Interviewer: Which surface of the target, a fungal acyl carrier protein, does this minibinder cover?

The target is: MFRLALRAAPRYVRPVAVPRAMAVRAYSAASLTKEDVTSRVLDVLKSFEKVDASKLAPTSEFTADLGLDSLDAVEVVMAIEEEFAIEIPDAEADAIDSVDKAIEYVIKTPEAH

The starting binder is: SPEEKEQRFFLRLAQRMLSVLLREIVANGGKPDIEKVERVMEKVEPDMPLAAKYPEIFRRLQEIMITLIKLHNQ

Computed backbone of the complex, before any changes:
């Protein structure tokens, strides 16, 4: 018996809680600062309805502090890739389970902007 | 092209969600988490603009999800 045969009326949600305006920054010679990356990663997390902004900090763990499950974490990492115009390899994306790990990855990634 | 980037994004999202789901099934003795299976299907439903543009990718994901539900019901 297939429980997935039922389809509700569509609710359009890209992975999509991500503000698209943040992706239009012009490329520049200026390097990313830790402060800029931190602010932008936190803004990505704030766009998720499930995330309580009062629990959101640079040290927050996705599951333990923000209540994000394994599928939520996929969406968060994909949103970070879009914000900084990068592709994170699957093995490294699996290891990003906290805000500070996302920040660290972006900072060490030369093509991030 | 913008359409190729959109297709690539959708494919990568679907592949990652499926990979997570399958690894958890293996970790849980072959039992799928039906709530998570349903959430993956909602992300790739035909009425989403990206899923509607790439129906073959969506169909393949549906076949995999149907198989996972059959395993759950055993």
């Amino acid at each position: 018996m297939f429980r997935l045969a039922l389809r509700a009326a569509p609710r359009y949600v890209r992975p999509v809680a991500v503000p698209r305006a943040m992706a239009v920054r012009a490329y520049s010679a200026a390097s990313l600062t830790k402060e800029d990356v931190t602010s932008r990663v936190l803004d990505v997390l704030k766009s998720f309805e499930k995330v309580d902004a009062s629990k959101l900090a640079p040290t927050s763990e996705f599951t333990a502090d923000l209540g994000l499950d394994s599928l939520d974490a996929v969406e968060v990492v994909m949103a970070i890739e879009e914000e900084f115009a990068i592709e994170i390899p699957d093995a490294e994306a699996d290891a990003i389970d906290s805000v500070d790990k996302a920040i660290e990855y972006v900072i060490k990634t030369p093509e991030a902007h | 092209s913008p359409e190729e980037k959109e297709q690539r994004f959708f494919l990568r999202l679907a592949q990652r969600m499926l990979s997570v789901l399958l690894r958890e099934i293996v970790a849980n003795g072959g039992k799928p988490d039906i709530e998570k299976v349903e959430r993956v299907m909602e992300k790739v439903e035909p009425d989403m603009p990206l899923a509607a543009k790439y129906p073959e990718i969506f169909r393949r994901l549906q076949e995999i999800m149907i198989t996972l539900i059959k395993l759950h019901n055993q």

Designer: A largely helical patch where the target's hydrophobic L71, V74 and M78 lie among acidic residues, including D69, D72, E75, E81, E82 and D90. The binder covers it mainly with the first two of its three helices. All structures and binding effects here come from computation rather than measurement.

Interviewer: The starting design is the running best. What does a step with F9R and M48P do?

Designer: Predicted binding is essentially unchanged. On helix 1, F9 rests against the target's M78 and E82. Arginine gives up M78 but forms a salt bridge with E82, while the binder shifts and its R12 also leaves M78. Gain and loss may cancel. Position 48, on helix 2, has no stable target contact.

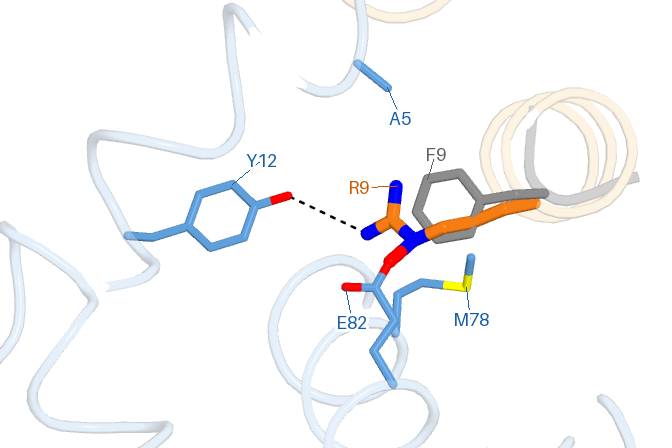
F9R near target A5, Y12, M78 and E82, with the old binder overlaid on the new pose, the old side chain gray, the new orange and target residues blue. Only one of the repeated predictions is pictured each time, with dashes for its possible hydrogen bonds; the text counts only contacts that most of the models share.

Interviewer: And F9R with E35K?

Designer: The pair is predicted to be harmless, but no help. Here R9 only grazes the target's M78 and E82, suggesting that phenylalanine's packing is dispensable. Position 35, on helix 2, stays outside the interface.

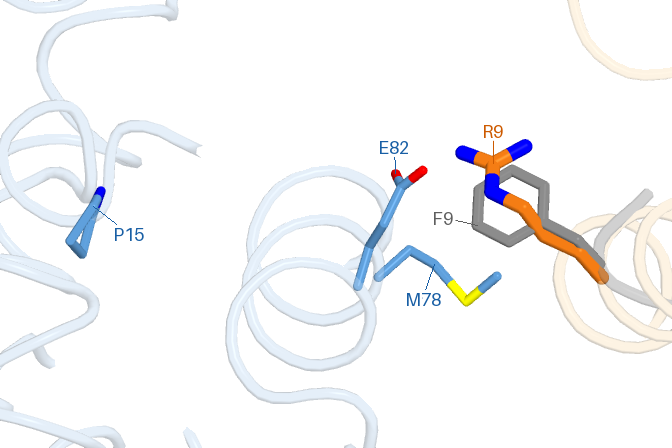
F9R beside target P15, M78 and E82.

Interviewer: What about L13H, V20T and P46E?

Designer: Predicted binding stays about level. On helix 1, H13 keeps leucine's contact with target M78 and adds a hydrogen bond to E75, while threonine, similar in shape to valine, still meets S70 and L71. Perhaps offsetting the new bond, the binder's M17 and K43 lose E75 and its R12 loses M78. Position 46 makes no lasting contact.

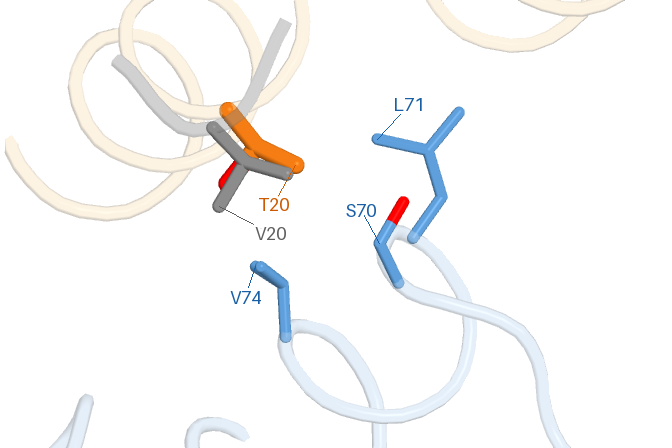
V20T with target S70, L71 and V74.

Interviewer: How do F9V and R39H fare?

Designer: That design is predicted to bind worse. R39, on helix 2, forms salt bridges with the target's D69 and D72. Histidine, shorter and mostly neutral, loses both, though it stays against L71 and hydrogen-bonds to E75. V9 hardly reaches target M78, so either swap could contribute.

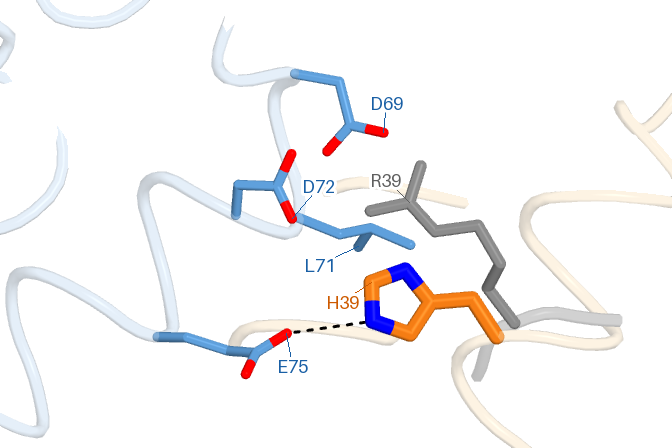
R39H among target D69, L71, D72 and E75.

Interviewer: Suppose the swaps are R8H and K36S?

Designer: Predicted binding is reduced. On helix 1, R8's salt bridge to target E87 becomes a hydrogen bond and packing contact. On helix 2, K36 hydrogen-bonds to target S70 and lies along L71, whereas serine seems too short to do more than brush L71.

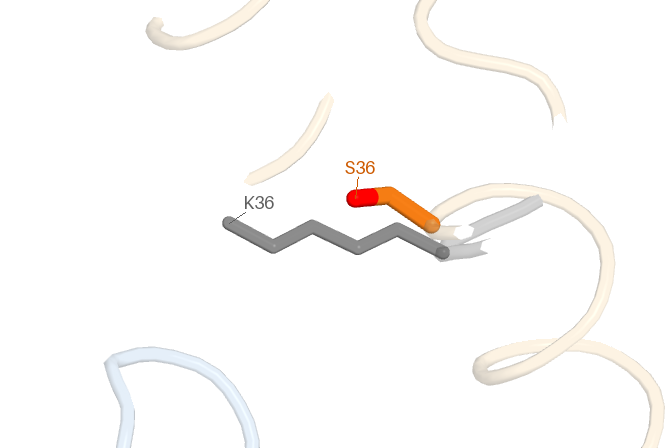
K36S, with the old binder overlaid on the new pose and no target residue close enough to draw.

Interviewer: What comes of I34D, V37L and R39N, all on helix 2?

Designer: A far poorer predicted binder. Asparagine loses R39's salt bridges and only skims the target's D69 and L71, which again suggests that this acidic spot suits a long, positive side chain. Positions 34 and 37 have no stable target contact, though they might affect the binder's own fold.

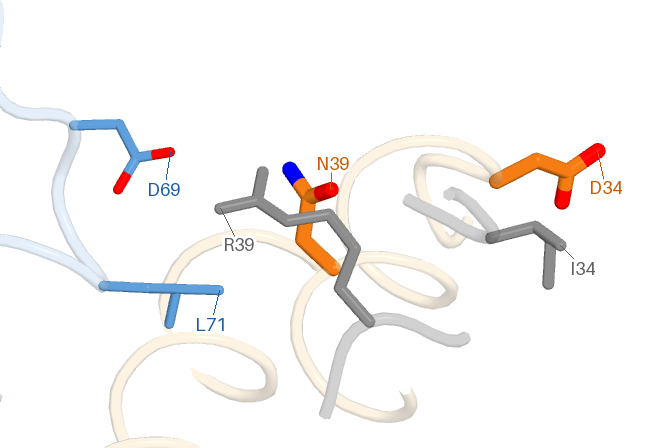
R39N and I34D with target D69 and L71, the old binder overlaid on the new pose.

Interviewer: And L18F, E38K and H72Y?

Designer: They are predicted to be about neutral. There is one on each helix, and none engages the target before or after, although the binder shifts. The starting design remains the running best.

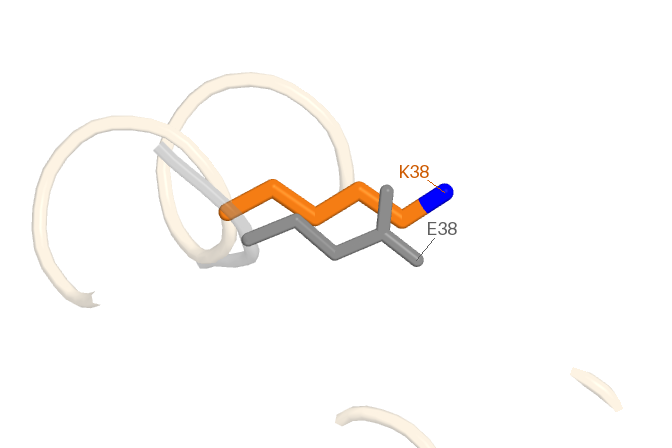
E38K, with the old binder overlaid on the new pose and no target residue near enough to show.

Interviewer: What happens with F9M, R16P and F58Y?

Designer: Predicted binding is greatly reduced. R16, on helix 1, lies across the target's V74 and M78, forms salt bridges with E81 and D90, and hydrogen-bonds to the backbone of I88. Proline retains only V74 and may distort the helix. The binder's M9 scarcely meets M78, its R12 loses M78, and its R39 nears the like-charged target K50. Position 58 is off the interface.

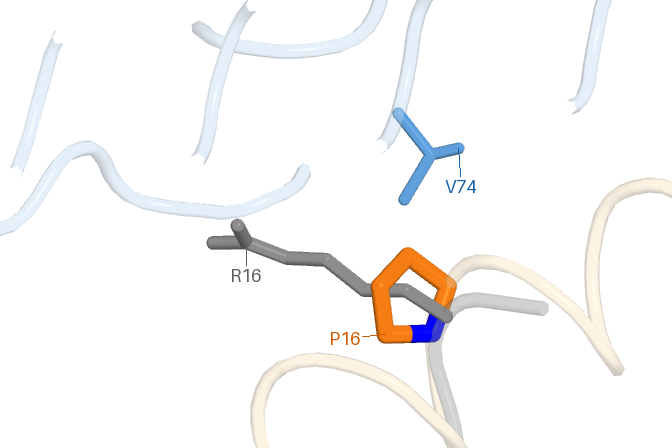
R16P near target V74, with the old binder overlaid on the new pose.

Interviewer: How about R16Y with K43N?

Designer: This step is predicted to be very harmful. The binder cannot be placed reliably, so its new contacts are unknown. Neutral side chains cannot reproduce R16's salt bridges, or the one from K43 on helix 2 to target E75, which may be the reason.

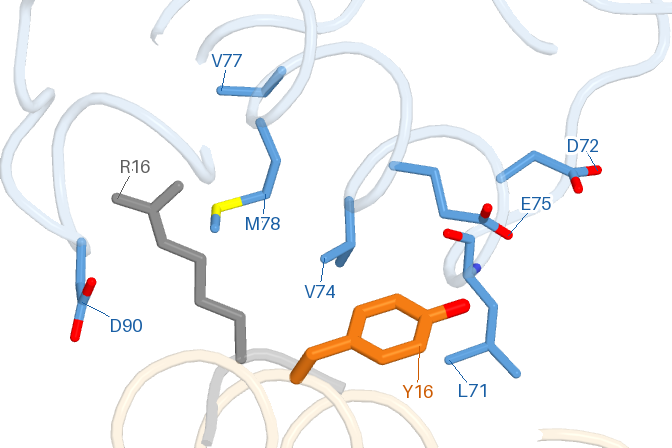
R16Y, with the variant overlaid on the earlier pose, near target residues including V74, M78 and D90.

Interviewer: What do F9R, M41K and D47Q give?

Designer: A better predicted binder, which becomes the running best with all three swaps. The contacts do not explain it. The binder shifts, R9 only brushes the target's M78 and E82 where phenylalanine packs, and positions 41 and 47 on helix 2 make no lasting contact. F9R brings no gain with its other partners, so it cannot simply take the credit.

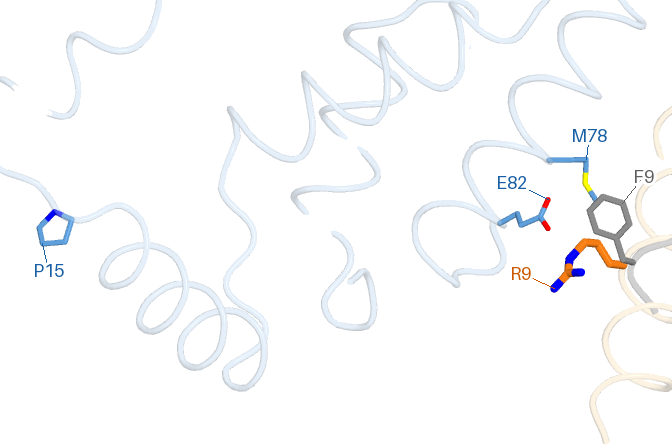
F9R alongside target P15, M78 and E82.

Interviewer: From that running best, what about L13I and E24T?

Designer: The design is predicted to bind far worse. L13 now touches the target's E75 and M78, and isoleucine keeps only M78. Further along helix 1, the shorter threonine loses E24's hydrogen bond to target S70, and the binder's K36 loses its own bond to S70 too. Releasing that serine may be the larger cost.

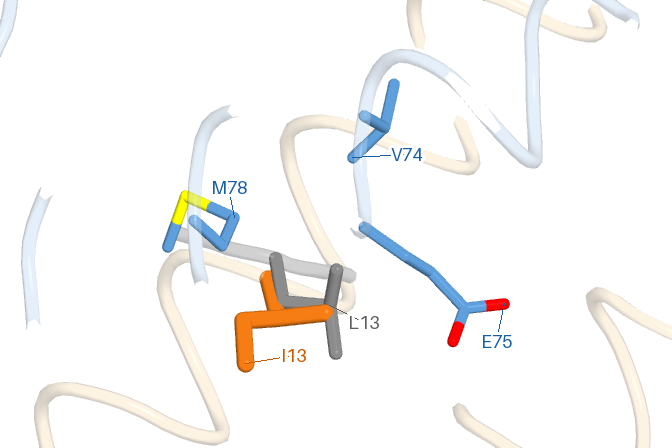
L13I with target V74, E75 and M78.

Interviewer: And a step with R8H, R39M and K43Q?

Designer: It is predicted to be harmful. R8 has no stable contact in the running best, and histidine just grazes target E87. The likelier cause is on helix 2, where the neutral replacements lose the salt bridges to target D69, D72 and E75. As the binder moves, its K36 leaves D69 and S70, and its V40 leaves L71, which its L21 picks up.

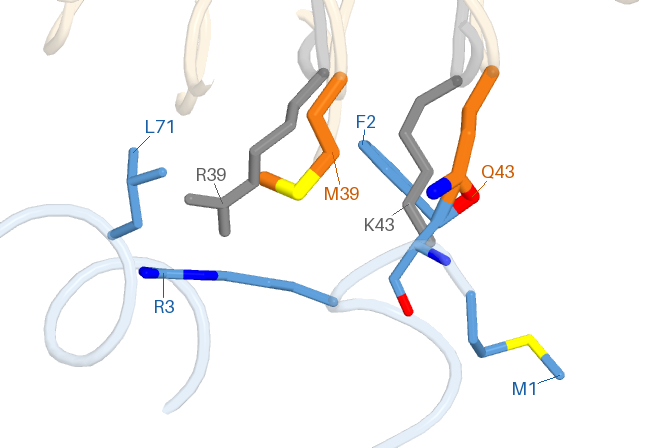
R39M and K43Q with target M1, F2, R3 and L71, the old binder overlaid on the new pose.

Interviewer: Where do R9T, V20L and R39M lead?

Designer: To sharply reduced predicted binding. Methionine is long but has no charge to pair with the target's D69 and D72. The bulkier L20 keeps target S70 but loses L71, and T9 only skims M78. The blame cannot be apportioned.

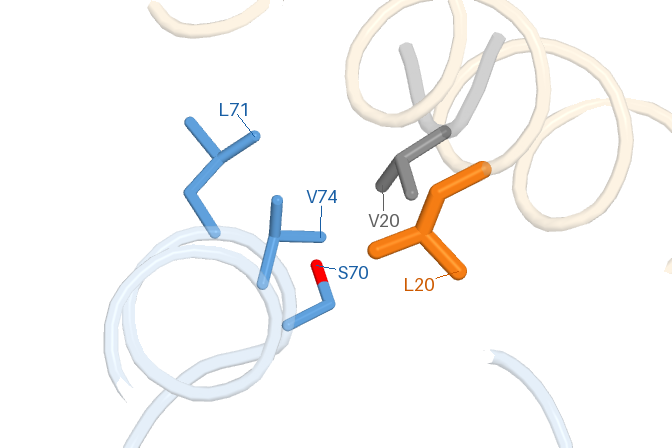
V20L beside target S70, L71 and V74.

Interviewer: What about R16M, V20W and V40F?

Designer: That is a much poorer predicted binder, with no dependable placement on the target. Methionine cannot supply R16's salt bridges. Both valines sit against target L71, so large aromatic rings might crowd that surface.

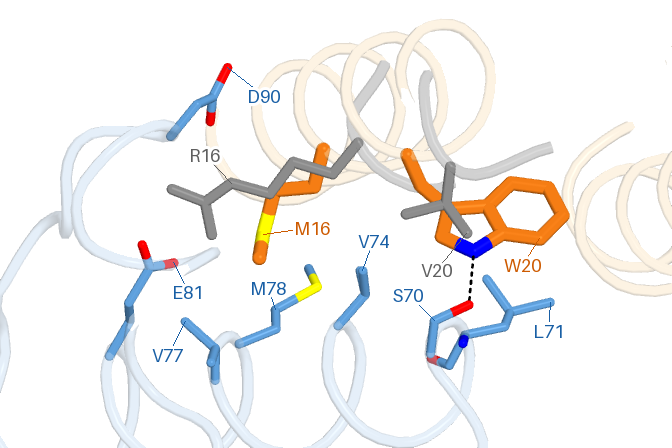
R16M and V20W with target residues including S70, L71, M78, E81 and D90.

Interviewer: How does L13M with K43L compare?

Designer: Predicted binding is about the same, so the running best stands. Both positions lose target E75, but M13 still covers M78, and the binder's R39 gains a salt bridge to E75. That may compensate for the missing lysine.

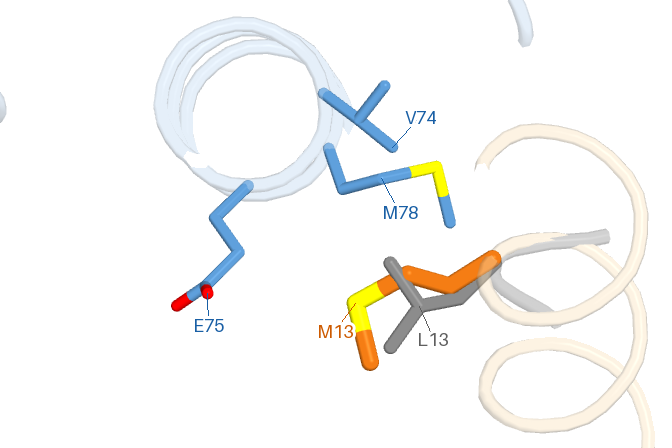
L13M near target V74, E75 and M78.

Interviewer: And R12H, M17V and R39Y?

Designer: Together they are predicted to be strongly harmful. On helix 1, H12 keeps target M78 and hydrogen-bonds to D90, but loses R12's contact with E87 and salt bridge to E81. M17 spans target L71, V74 and E75, while the shorter valine hardly reaches the first two. Y39 holds no stable contact, and the binder's K36 lets go as well, so the damage probably involves both helices.

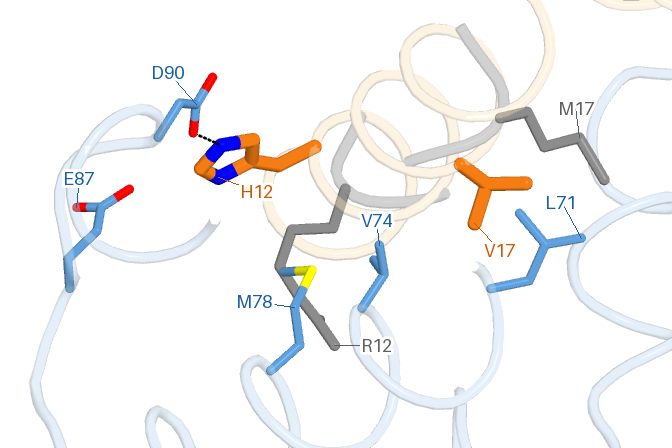
R12H and M17V with target L71, V74, M78, E87 and D90, the old binder overlaid on the new pose.

Interviewer: What do K5R and L11V do?

Designer: Predicted binding is greatly improved, and both swaps join the running best. Neither helix 1 position has a stable target contact before or after. The only new contact puts the binder's R39 near target K50, a like charge, so the contacts leave this gain unexplained.

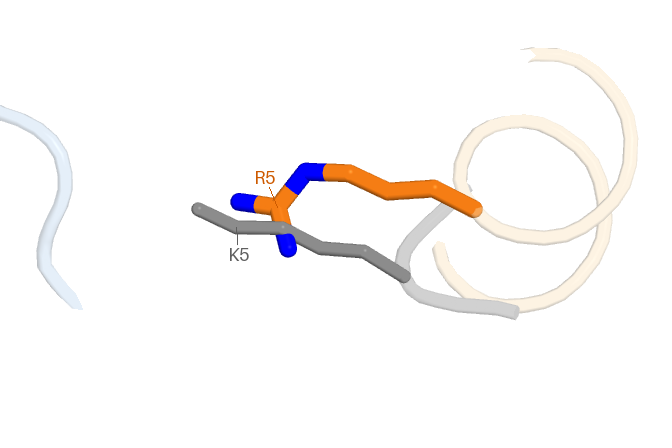
K5R, with no target residue close enough to draw.

Interviewer: Which design is best overall?

Designer: The one carrying K5R, F9R, L11V, M41K and D47Q, which is predicted to bind far better than the start. In its confidently modelled interface, R9 lies against target M78 and E82, hydrogen-bonds to the M78 backbone and forms salt bridges with E81 and E82.

Its sequence is: SPEEREQRRFVRLAQRMLSVLLREIVANGGKPDIEKVERVKEKVEPQMPLAAKYPEIFRRLQEIMITLIKLHNQ

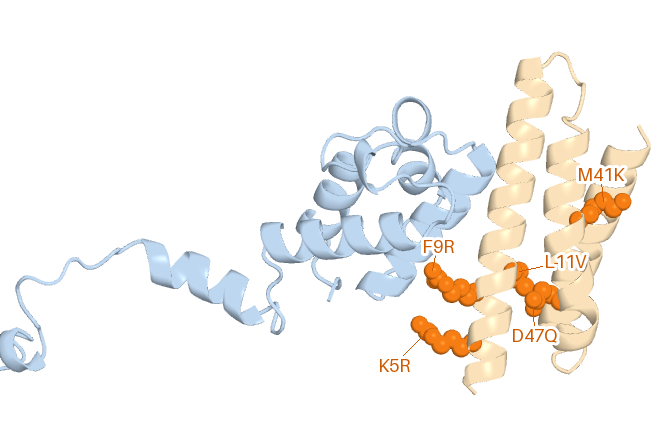
The whole final complex, with the target pale blue, the binder pale orange and side chains that differ from the start as orange spheres.

Interviewer: So what does this target want from a binder?

Designer: The predictions favor modestly sized hydrophobic side chains surrounded by long, positive ones. The binder's L13, M17 and V40 cover the target's L71, V74 and M78. Its R16 pairs with E81 and D90, and its R39 with D69 and D72, supported by R9 and R12 near E81 and R23 at D94. Around target S70, they favor a compact residue at binder position 20 and hydrogen bonds from E24 and K36.

Binder positions 9, 13 and 43 tolerate some change, and swaps outside the interface may matter too. Since swaps always come in groups here, lessons about single positions are inferences. The predictions argue against adding bulk at 20, shortening 17 or giving up the bonds to S70, and most consistently against replacing R16 or R39.